# Fitting a minibinder to mannose-1-phosphate guanylyltransferase

A phenylalanine sits on a loop of mannose-1-phosphate guanylyltransferase from Actinomycetes, its oily ring right next to a charged glutamate. That mix of hydrophobic and charged side chains runs through the surrounding site, which is the target for a 94-residue helical minibinder.

Target sequence: MHAIVIAGGKGTRLGPLTAETPKALMRFGEFTLLEITLLRLREAGADRVTLCVSHLGEVIRQVIGSGDALGIAVEYCHDPVPLGTAGPLRQVPHWEEPALVMNCDILTALDFGRLYRLHVDSGARMTVATQRRHVVVPFGVIEFAETGHEVRAIREKPSLPFDVSAGIYVVDPKAKDLIPMREPTDMPALMRALLEEGHSVQASSFTDVWHDIGTPAGYQAAQRDFAADPTAYLVPKIATPQP

Starting design: GDDDDRRPRPQTADERVYAKVWARLLKGAMKEARKRRRDDGDDLDDPEFQRLVARGERLKAKGEAVKDGKLYISSREYKRLLGEAYAVHKELRR

In silico complex, binder last:
Amino acid sequence: MHAIVIAGGKGTRLGPLTAETPKALMRFGEFTLLEITLLRLREAGADRVTLCVSHLGEVIRQVIGSGDALGIAVEYCHDPVPLGTAGPLRQVPHWEEPALVMNCDILTALDFGRLYRLHVDSGARMTVATQRRHVVVPFGVIEFAETGHEVRAIREKPSLPFDVSAGIYVVDPKAKDLIPMREPTDMPALMRALLEEGHSVQASSFTDVWHDIGTPAGYQAAQRDFAADPTAYLVPKIATPQP
Amino acid sequence: GDDDDRRPRPQTADERVYAKVWARLLKGAMKEARKRRRDDGDDLDDPEFQRLVARGERLKAKGEAVKDGKLYISSREYKRLLGEAYAVHKELRR
């Protein structure tokens, strides 16, 4: 399996952390986020990872190198200017099979191998991992009749469900033909382009732990969850009976 | 008989990777366990705690030696190493 990790972002404004720290190198215990991600990709059957990097790419190279210490081959694709979350895909060399594509700011227990197999079996051009999320609207929500000004209903502080993108995809290499050569492009824009061209885009829902470390709340939740059980992210379940 | 899983042999790439992962997990757990005891005012020299840390240090060193190719172990001993590392890690994390 080929994986492509979009690792071009800076660290967020997360209190004492420097603004010059790549999100991918934020630490969880003795590991960086990127190391955790690479180990999970390896466990899922990835034998080759392309890291799409930008101006902080040298810092990432110094920590990760060729991936030899983690048992996985790591290659680097460097963009001199920011191209968004999908733009870097246009330049990835030797991409001839569906690849798992993900943002670098995610801590997750998602089974990447299962996502990959579902994509290959579906024949879709892209598969996106999704989670159901609920958002409470902290007000009364008014529903109008067709006449425009007549109130038909009010719901007090409703909890509304949304199916959201987890920033993890499996993408057919032909999808890169819809990415402009030197124009910033994000994954939603690529997905819209695929849909406009009539290509199949599938979703795969999952309930495994997923944290977006790009927000302060997400970062703090991820730190607490990792500290509670690091093995949930780093090792396959041990089947040996315990003394 | 069929004792091939009891004979030391060069480790697979997977075995080396997870030997190192467990060594790093044990390092972190021992560091956090010492920190919690200092923060709670507990005795770091408690014999039971010292025995647990000594087990963790030994397993960490064994995992590092396996990862570096300095020690070959049997398939059965590798499974035991993982089970012991898991148990000690869980105990340290308490």

All structures and binding effects here are computed predictions, not laboratory measurements.

The binder lays its first helix across the site. Its Val21, Trp22 and Leu25 meet a hydrophobic patch that includes the target's Phe31, Leu39, Pro230, Leu234 and Val235, while polar side chains reach for the target's Glu30, Glu35, Arg42 and Glu43. Each mutant is made from, and compared with, the working design, meaning the best one so far.

## 1. Y18R/G63A

Problem: What happens when Y18R in helix 1 is paired with G63A in helix 2?

Solution: The pair brings a predicted gain and enters the working design. Binder Tyr18 hydrogen-bonds to target Glu43 and rests on Pro236, whereas Arg18 forms a salt bridge with Glu43. Binder Lys20 also picks up a hydrogen bond to the backbone of target Ala69. Position 63 has no lasting target contact, though alanine generally suits a helix better than glycine. Either mutation could be responsible.

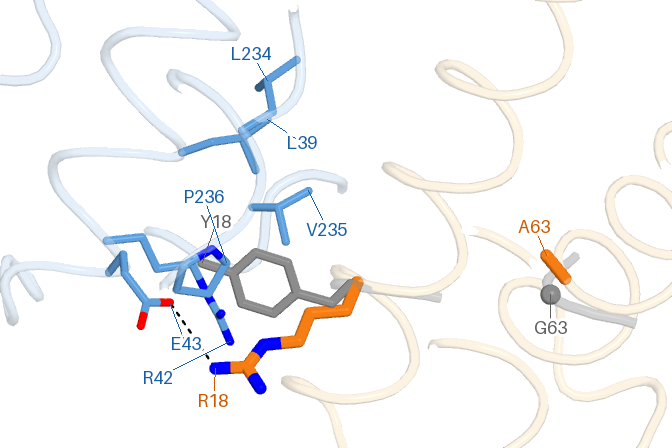
Y18R/G63A, with old side chains in gray, new ones in orange, and target residues including Arg42, Glu43 and Pro236 in blue. Throughout, dashed lines are the polar contacts of just the one model drawn; the text follows the consensus of the predictions, so the two can differ.

## 2. E57K

Problem: What does E57K, a charge reversal in helix 2, do?

Solution: Predicted binding is essentially unchanged, so Glu57 stays. Neither glutamate nor lysine engages the target consistently from this position, which probably explains the indifference to charge.

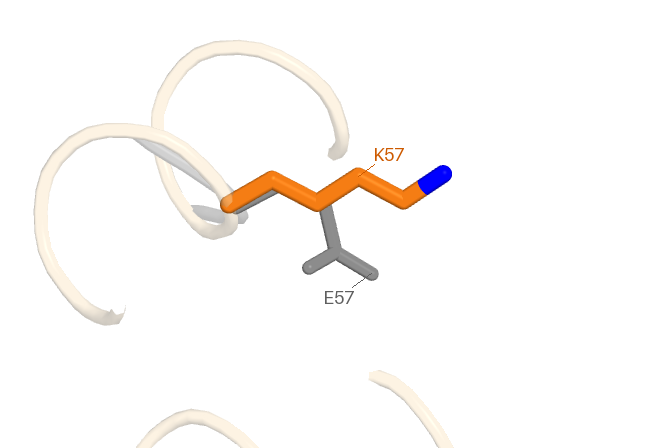
E57K, with no target residue near enough to be drawn.

## 3. R24F/L25I

Problem: How does the binder fare with R24F/L25I in the middle of helix 1?

Solution: This mutant is a poorer predicted binder and is set aside. Binder Phe24 spreads over target residues including Phe31, Phe226 and Pro230, but gives up arginine's salt bridge to Glu35. Binder Ile25 lies against target Thr231 instead of leucine's partners, Phe31, Pro230 and Leu234. The whole binder shifts, and its Val21 leaves target Leu39. The new aromatic contacts apparently cannot make up for what is lost.

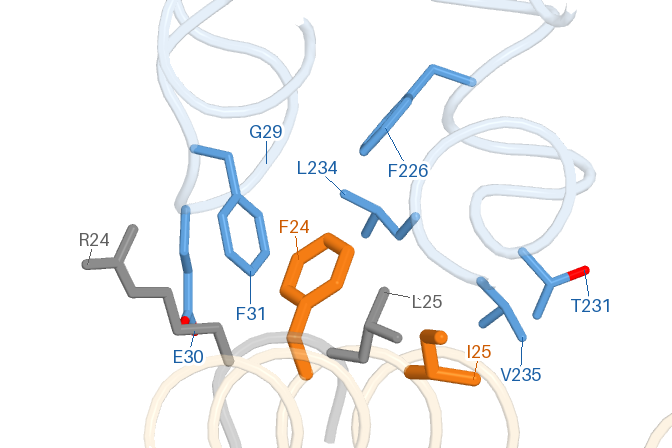
R24F/L25I among target residues including Glu30, Phe31, Phe226, Thr231 and Leu234.

## 4. K20L

Problem: What follows from K20L, which trades a charge on helix 1 for a hydrophobic side chain?

Solution: K20L is predicted to boost binding and joins Y18R/G63A in the working design. Lysine's hydrogen bond to the backbone of target Ala69 gives way to leucine packing against target Leu70, and binder Val21 gains contact with target Leu234. A nonpolar residue plausibly suits this spot because it avoids the cost of drawing a charge out of water.

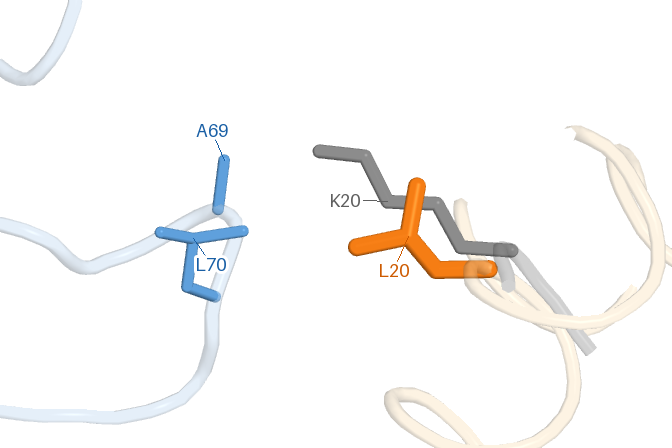
K20L beside target Ala69 and Leu70.

## 5. L25A

Problem: What is the effect of shortening a helix 1 side chain with L25A?

Solution: The result is a large predicted loss, and Leu25 stays. Leucine nestles against target Phe31 and Pro230, while alanine only grazes Phe31 and Leu234. A methyl group seems too small to cover this hydrophobic patch.

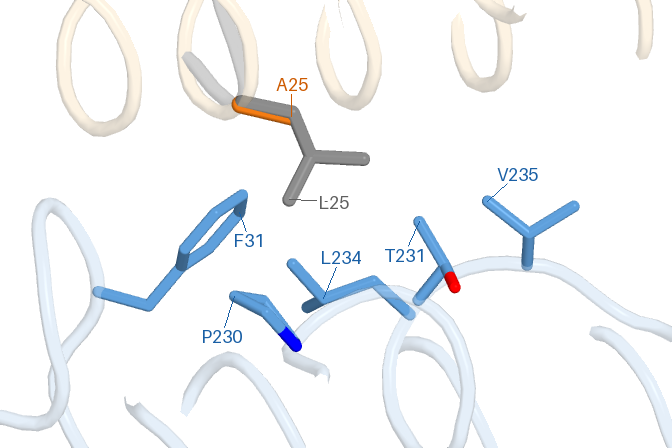
L25A facing target Phe31, Pro230, Thr231, Leu234 and Val235.

## 6. L25Y

Problem: And what of L25Y, which puts a larger residue in the same place?

Solution: Predicted binding is again far weaker, so the mutation is dropped. Binder Tyr25 reaches target Pro230 and Leu234 but lacks leucine's contact with Phe31. Together with L25A, this suggests that the patch selects for shape, and that a flat ring with a polar tip fits it poorly.

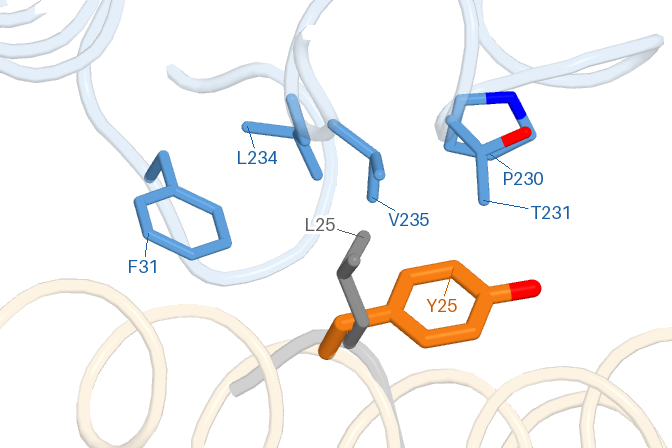
L25Y with target Phe31, Pro230, Thr231, Leu234 and Val235.

## 7. K27R/R93Y

Problem: What comes of combining K27R in helix 1 with R93Y in helix 3?

Solution: The pair is predicted to be tolerated, with no advantage to carry forward. Binder Arg27 keeps lysine's salt bridge to target Glu30. Binder Arg93 hydrogen-bonds to the backbone of target Ala227 and Ala228, whereas tyrosine keeps the Ala227 bond and leans on Ala228 and Pro230. Meanwhile, binder Leu20 loses touch with target Leu70. These exchanges may cancel, or each may matter little.

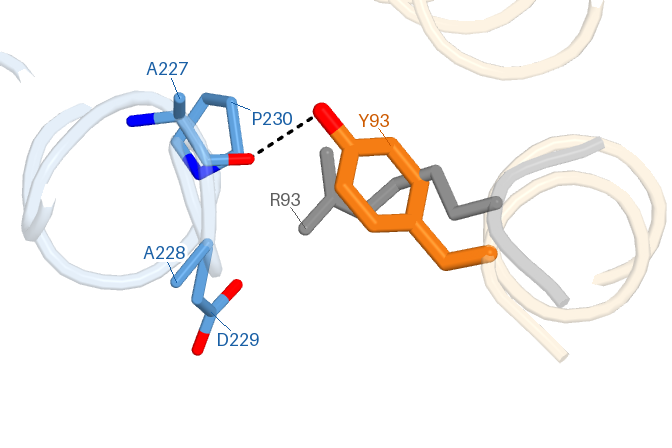
R93Y beside target Ala227, Ala228, Asp229 and Pro230.

## 8. K27R

Problem: How does K27R behave by itself?

Solution: There is no appreciable change in predicted binding, and Lys27 remains. Both side chains lie along target Glu30 and form a salt bridge with it, so one long, positive residue appears to stand in for the other.

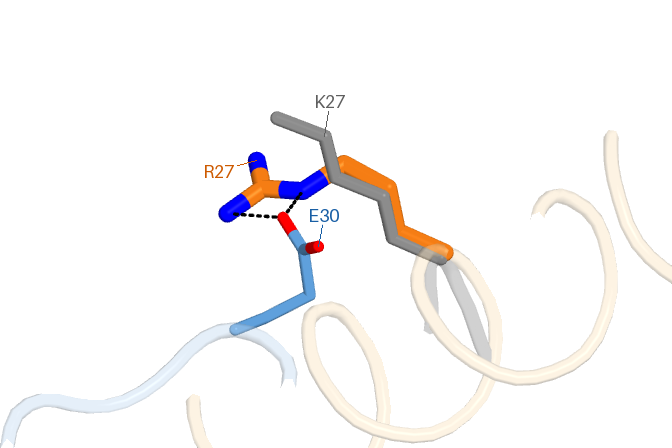
K27R next to target Glu30.

## 9. K27Y

Problem: What if K27Y places an uncharged aromatic ring there?

Solution: This too is predicted to be tolerated, and the working design stands. Binder Tyr27 still rests against target Glu30 but cannot form the salt bridge. That bridge may be worth little, as is common for ion pairs exposed to water.

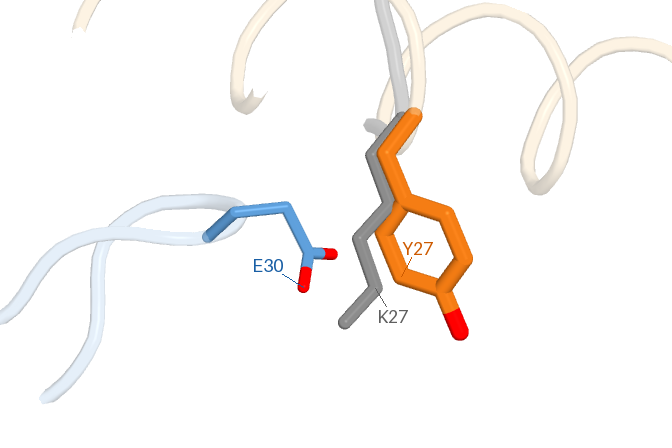
K27Y alongside target Glu30.

## 10. R24I/G28Y

Problem: What do R24I and G28Y, a turn apart on helix 1, do together?

Solution: They are predicted to be severely damaging and are discarded. The mutant cannot be placed reliably on the target, so its contacts are unknown. Isoleucine cannot reproduce the salt bridge from binder Arg24 to target Glu35, and tyrosine adds bulk where binder Gly28 just brushes target Glu30. Lost charge, crowding or both could be to blame.

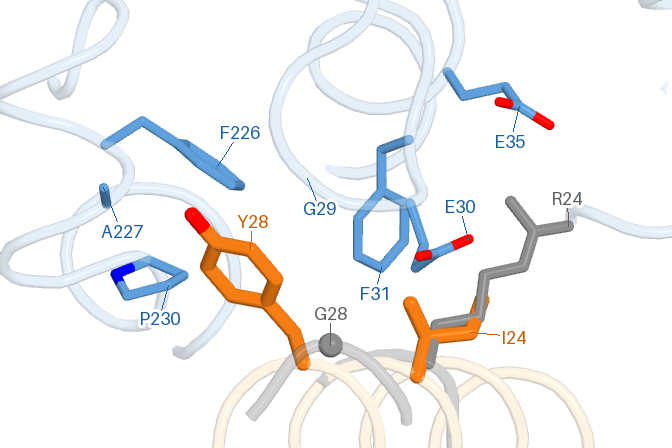
R24I/G28Y with target residues including Glu30, Phe31, Glu35 and Pro230.

## 11. M30F

Problem: How does M30F, in the binder's first helix, affect the design?

Solution: Predicted binding holds level, and the mutation is not kept. Neither side chain has a stable contact with the target. Small changes elsewhere, such as binder Arg24 gaining a hydrogen bond to the backbone of target Glu30, have no evident net effect.

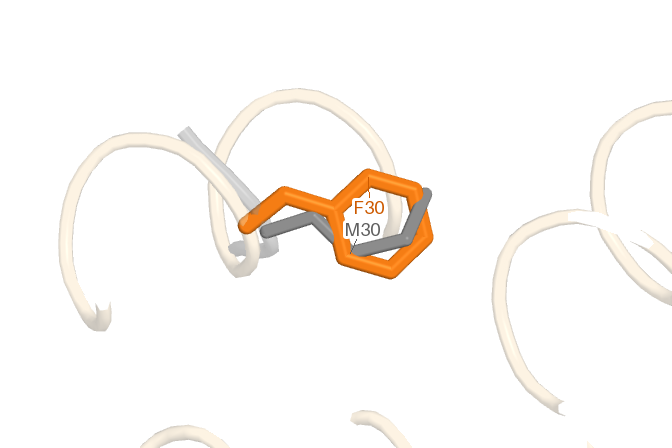
M30F on the binder, with no target residue close enough to show.

## 12. R24V

Problem: What happens when helix 1 takes R24V as its only new mutation?

Solution: R24V is predicted to diminish binding sharply, so Arg24 stays. Valine still touches target Glu30 and Phe31, but the salt bridge to Glu35 disappears. Every mutant so far that removes Arg24 fares worse, and this one isolates the position. The likely lesson is that arginine's reach and charge matter, although valine's poor fit in helices may contribute.

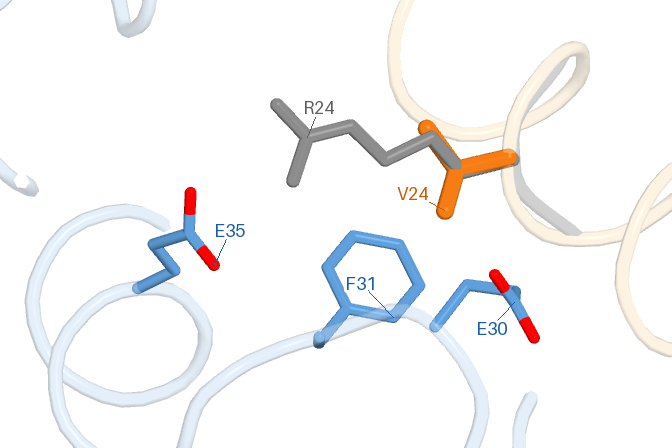
R24V opposite target Glu30, Phe31 and Glu35.

## 13. K27A

Problem: What does trimming lysine to a methyl group with K27A do?

Solution: The mutation is predicted to be neutral and is not adopted. Binder Ala27 loses the salt bridge and hardly reaches target Glu30. Binder Lys31, already paired with that glutamate, now packs against it too, which may help make the side chain at position 27 dispensable.

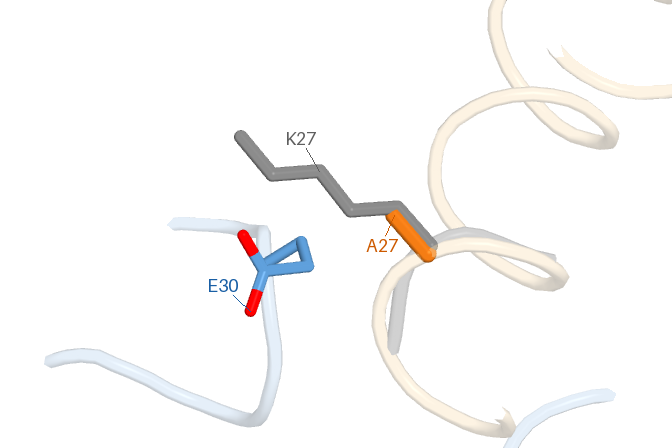
K27A near target Glu30.

## 14. Q11P/R18Y

Problem: What results from Q11P in a binder loop plus R18Y, which restores the original tyrosine?

Solution: This mutant is a comparable predicted binder, leaving the working design as it is. Position 11 stays clear of steady target contact. Binder Tyr18 replaces the salt bridge to target Glu43 with a hydrogen bond and adds packing against Pro236 and Ala239. Both residues may therefore serve at position 18, a reason for caution in crediting the first mutant's gain to arginine alone.

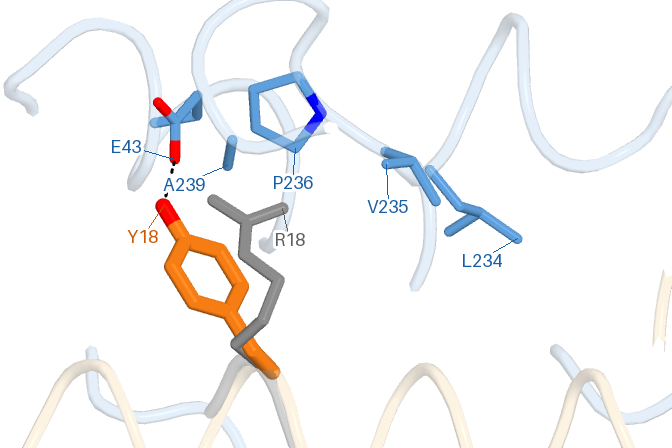
R18Y with target Glu43, Leu234, Val235, Pro236 and Ala239.

## 15. D14L

Problem: How does the design respond to D14L, near the start of helix 1?

Solution: It suffers a large predicted loss, and Asp14 is retained. Aspartate forms a salt bridge with target Arg42, whereas leucine merely skims Arg42 and Glu43. Farther along the helix, binder Lys31 also loses its bridge to target Glu30. The aspartate probably acts as an anchor that helps position the whole helix.

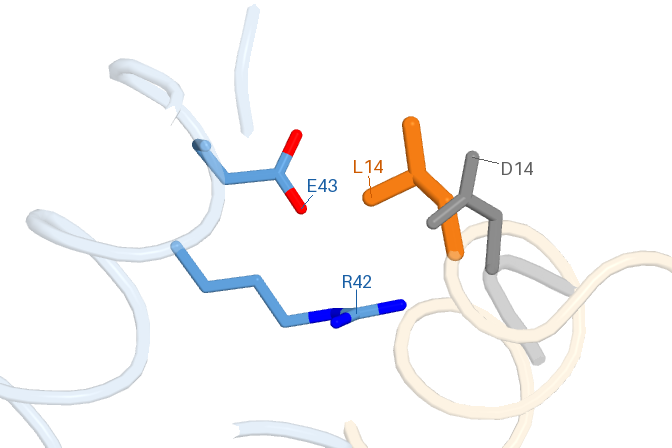
D14L facing target Arg42 and Glu43.

## 16. V21I/K27S

Problem: What about V21I/K27S, which enlarges one helix 1 residue and shrinks another?

Solution: Predicted binding is neither stronger nor weaker, and neither mutation is kept. Binder Ile21 meets target Leu39 and Leu234 just as valine does, so there seems to be room for the extra carbon. Binder Ser27 touches target Glu30 without a salt bridge, in keeping with this position's tolerance.

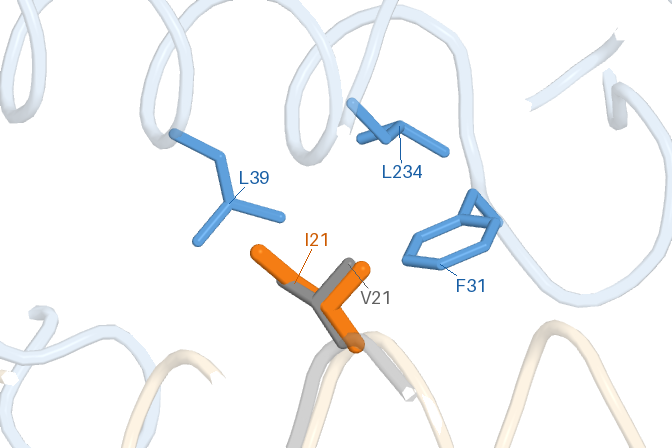
V21I among target Phe31, Leu39 and Leu234.

## 17. L20M

Problem: What changes when L20M puts a more flexible side chain on helix 1?

Solution: Methionine is predicted to be tolerated, and Leu20 stays. Leucine's packing against target Leu70 becomes glancing contact with Leu39, Ala69 and Leu70. Since close packing appears optional, the predicted benefit of K20L may owe more to replacing lysine with something nonpolar than to a precise fit.

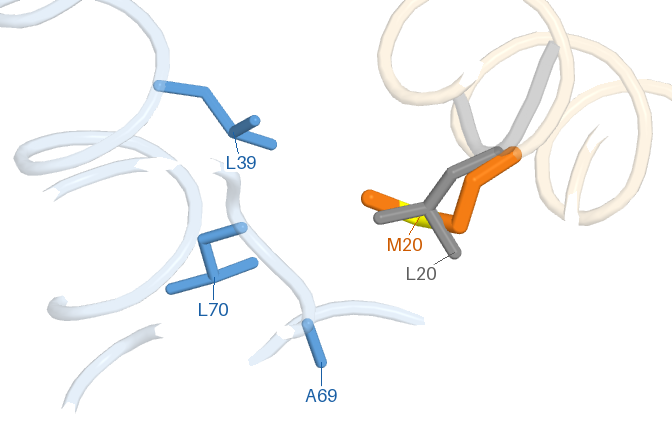
L20M beside target Leu39, Ala69 and Leu70.

## 18. R24F/L25D

Problem: What is the outcome of R24F/L25D, which sets a ring and an acid side by side on helix 1?

Solution: The mutant is a far poorer predicted binder and is not carried forward. No dependable bound arrangement emerges, so new contacts cannot explain the result. Plausibly, it hurts both to lose the arginine that pairs with target Glu35 and to put a negative charge where leucine meets target Phe31 and Pro230.

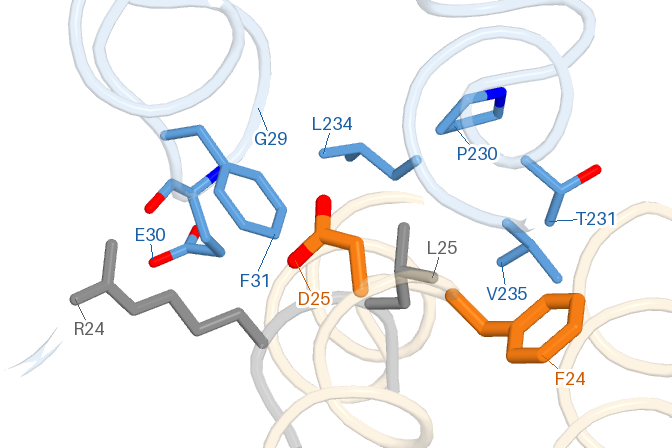
R24F/L25D laid onto the working design's pose, with target residues including Glu30, Phe31, Pro230 and Leu234.

## What this target wants

The best design overall is mutant 4, which carries Y18R/K20L/G63A. It is a far better predicted binder than the starting design, and its interface is modelled with confidence.

Final design: GDDDDRRPRPQTADERVRALVWARLLKGAMKEARKRRRDDGDDLDDPEFQRLVARGERLKAKAEAVKDGKLYISSREYKRLLGEAYAVHKELRR

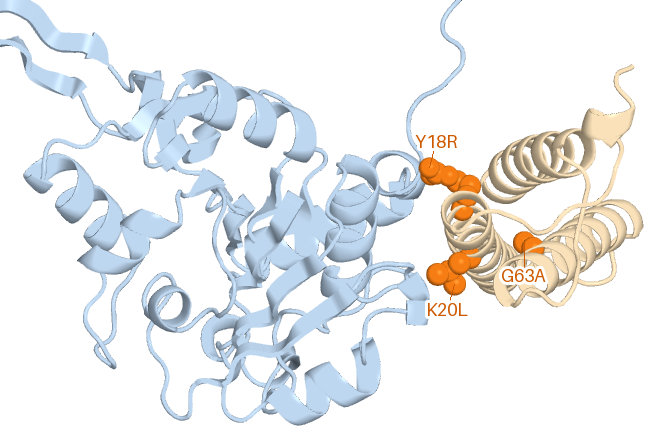
The final complex, with the target in pale blue, the binder in pale orange and the Y18R/K20L/G63A side chains as orange spheres.

The predictions favor a helix with a fitted hydrophobic center and complementary charges around it. Three binder positions stand out: an acidic Asp14 for target Arg42, a long, positive Arg24 for target Glu35, and a medium-sized, aliphatic Leu25 for target Phe31 and Pro230.

Around these, the predictions favor leucine or methionine at binder position 20, near target Leu70, and accept valine or isoleucine at 21. Position 18 can present arginine, or apparently tyrosine, to target Glu43. Binder Trp22 and Lys31 contact target Val235 and Glu30 respectively, but their importance is untested. Position 27 accepts every replacement tried, and the mutants involving binder positions 11, 30, 57 and 93 make little predicted difference.

The changes to avoid are hydrophobic replacements for the binder's Asp14 or Arg24, and small, aromatic or probably charged replacements for its Leu25.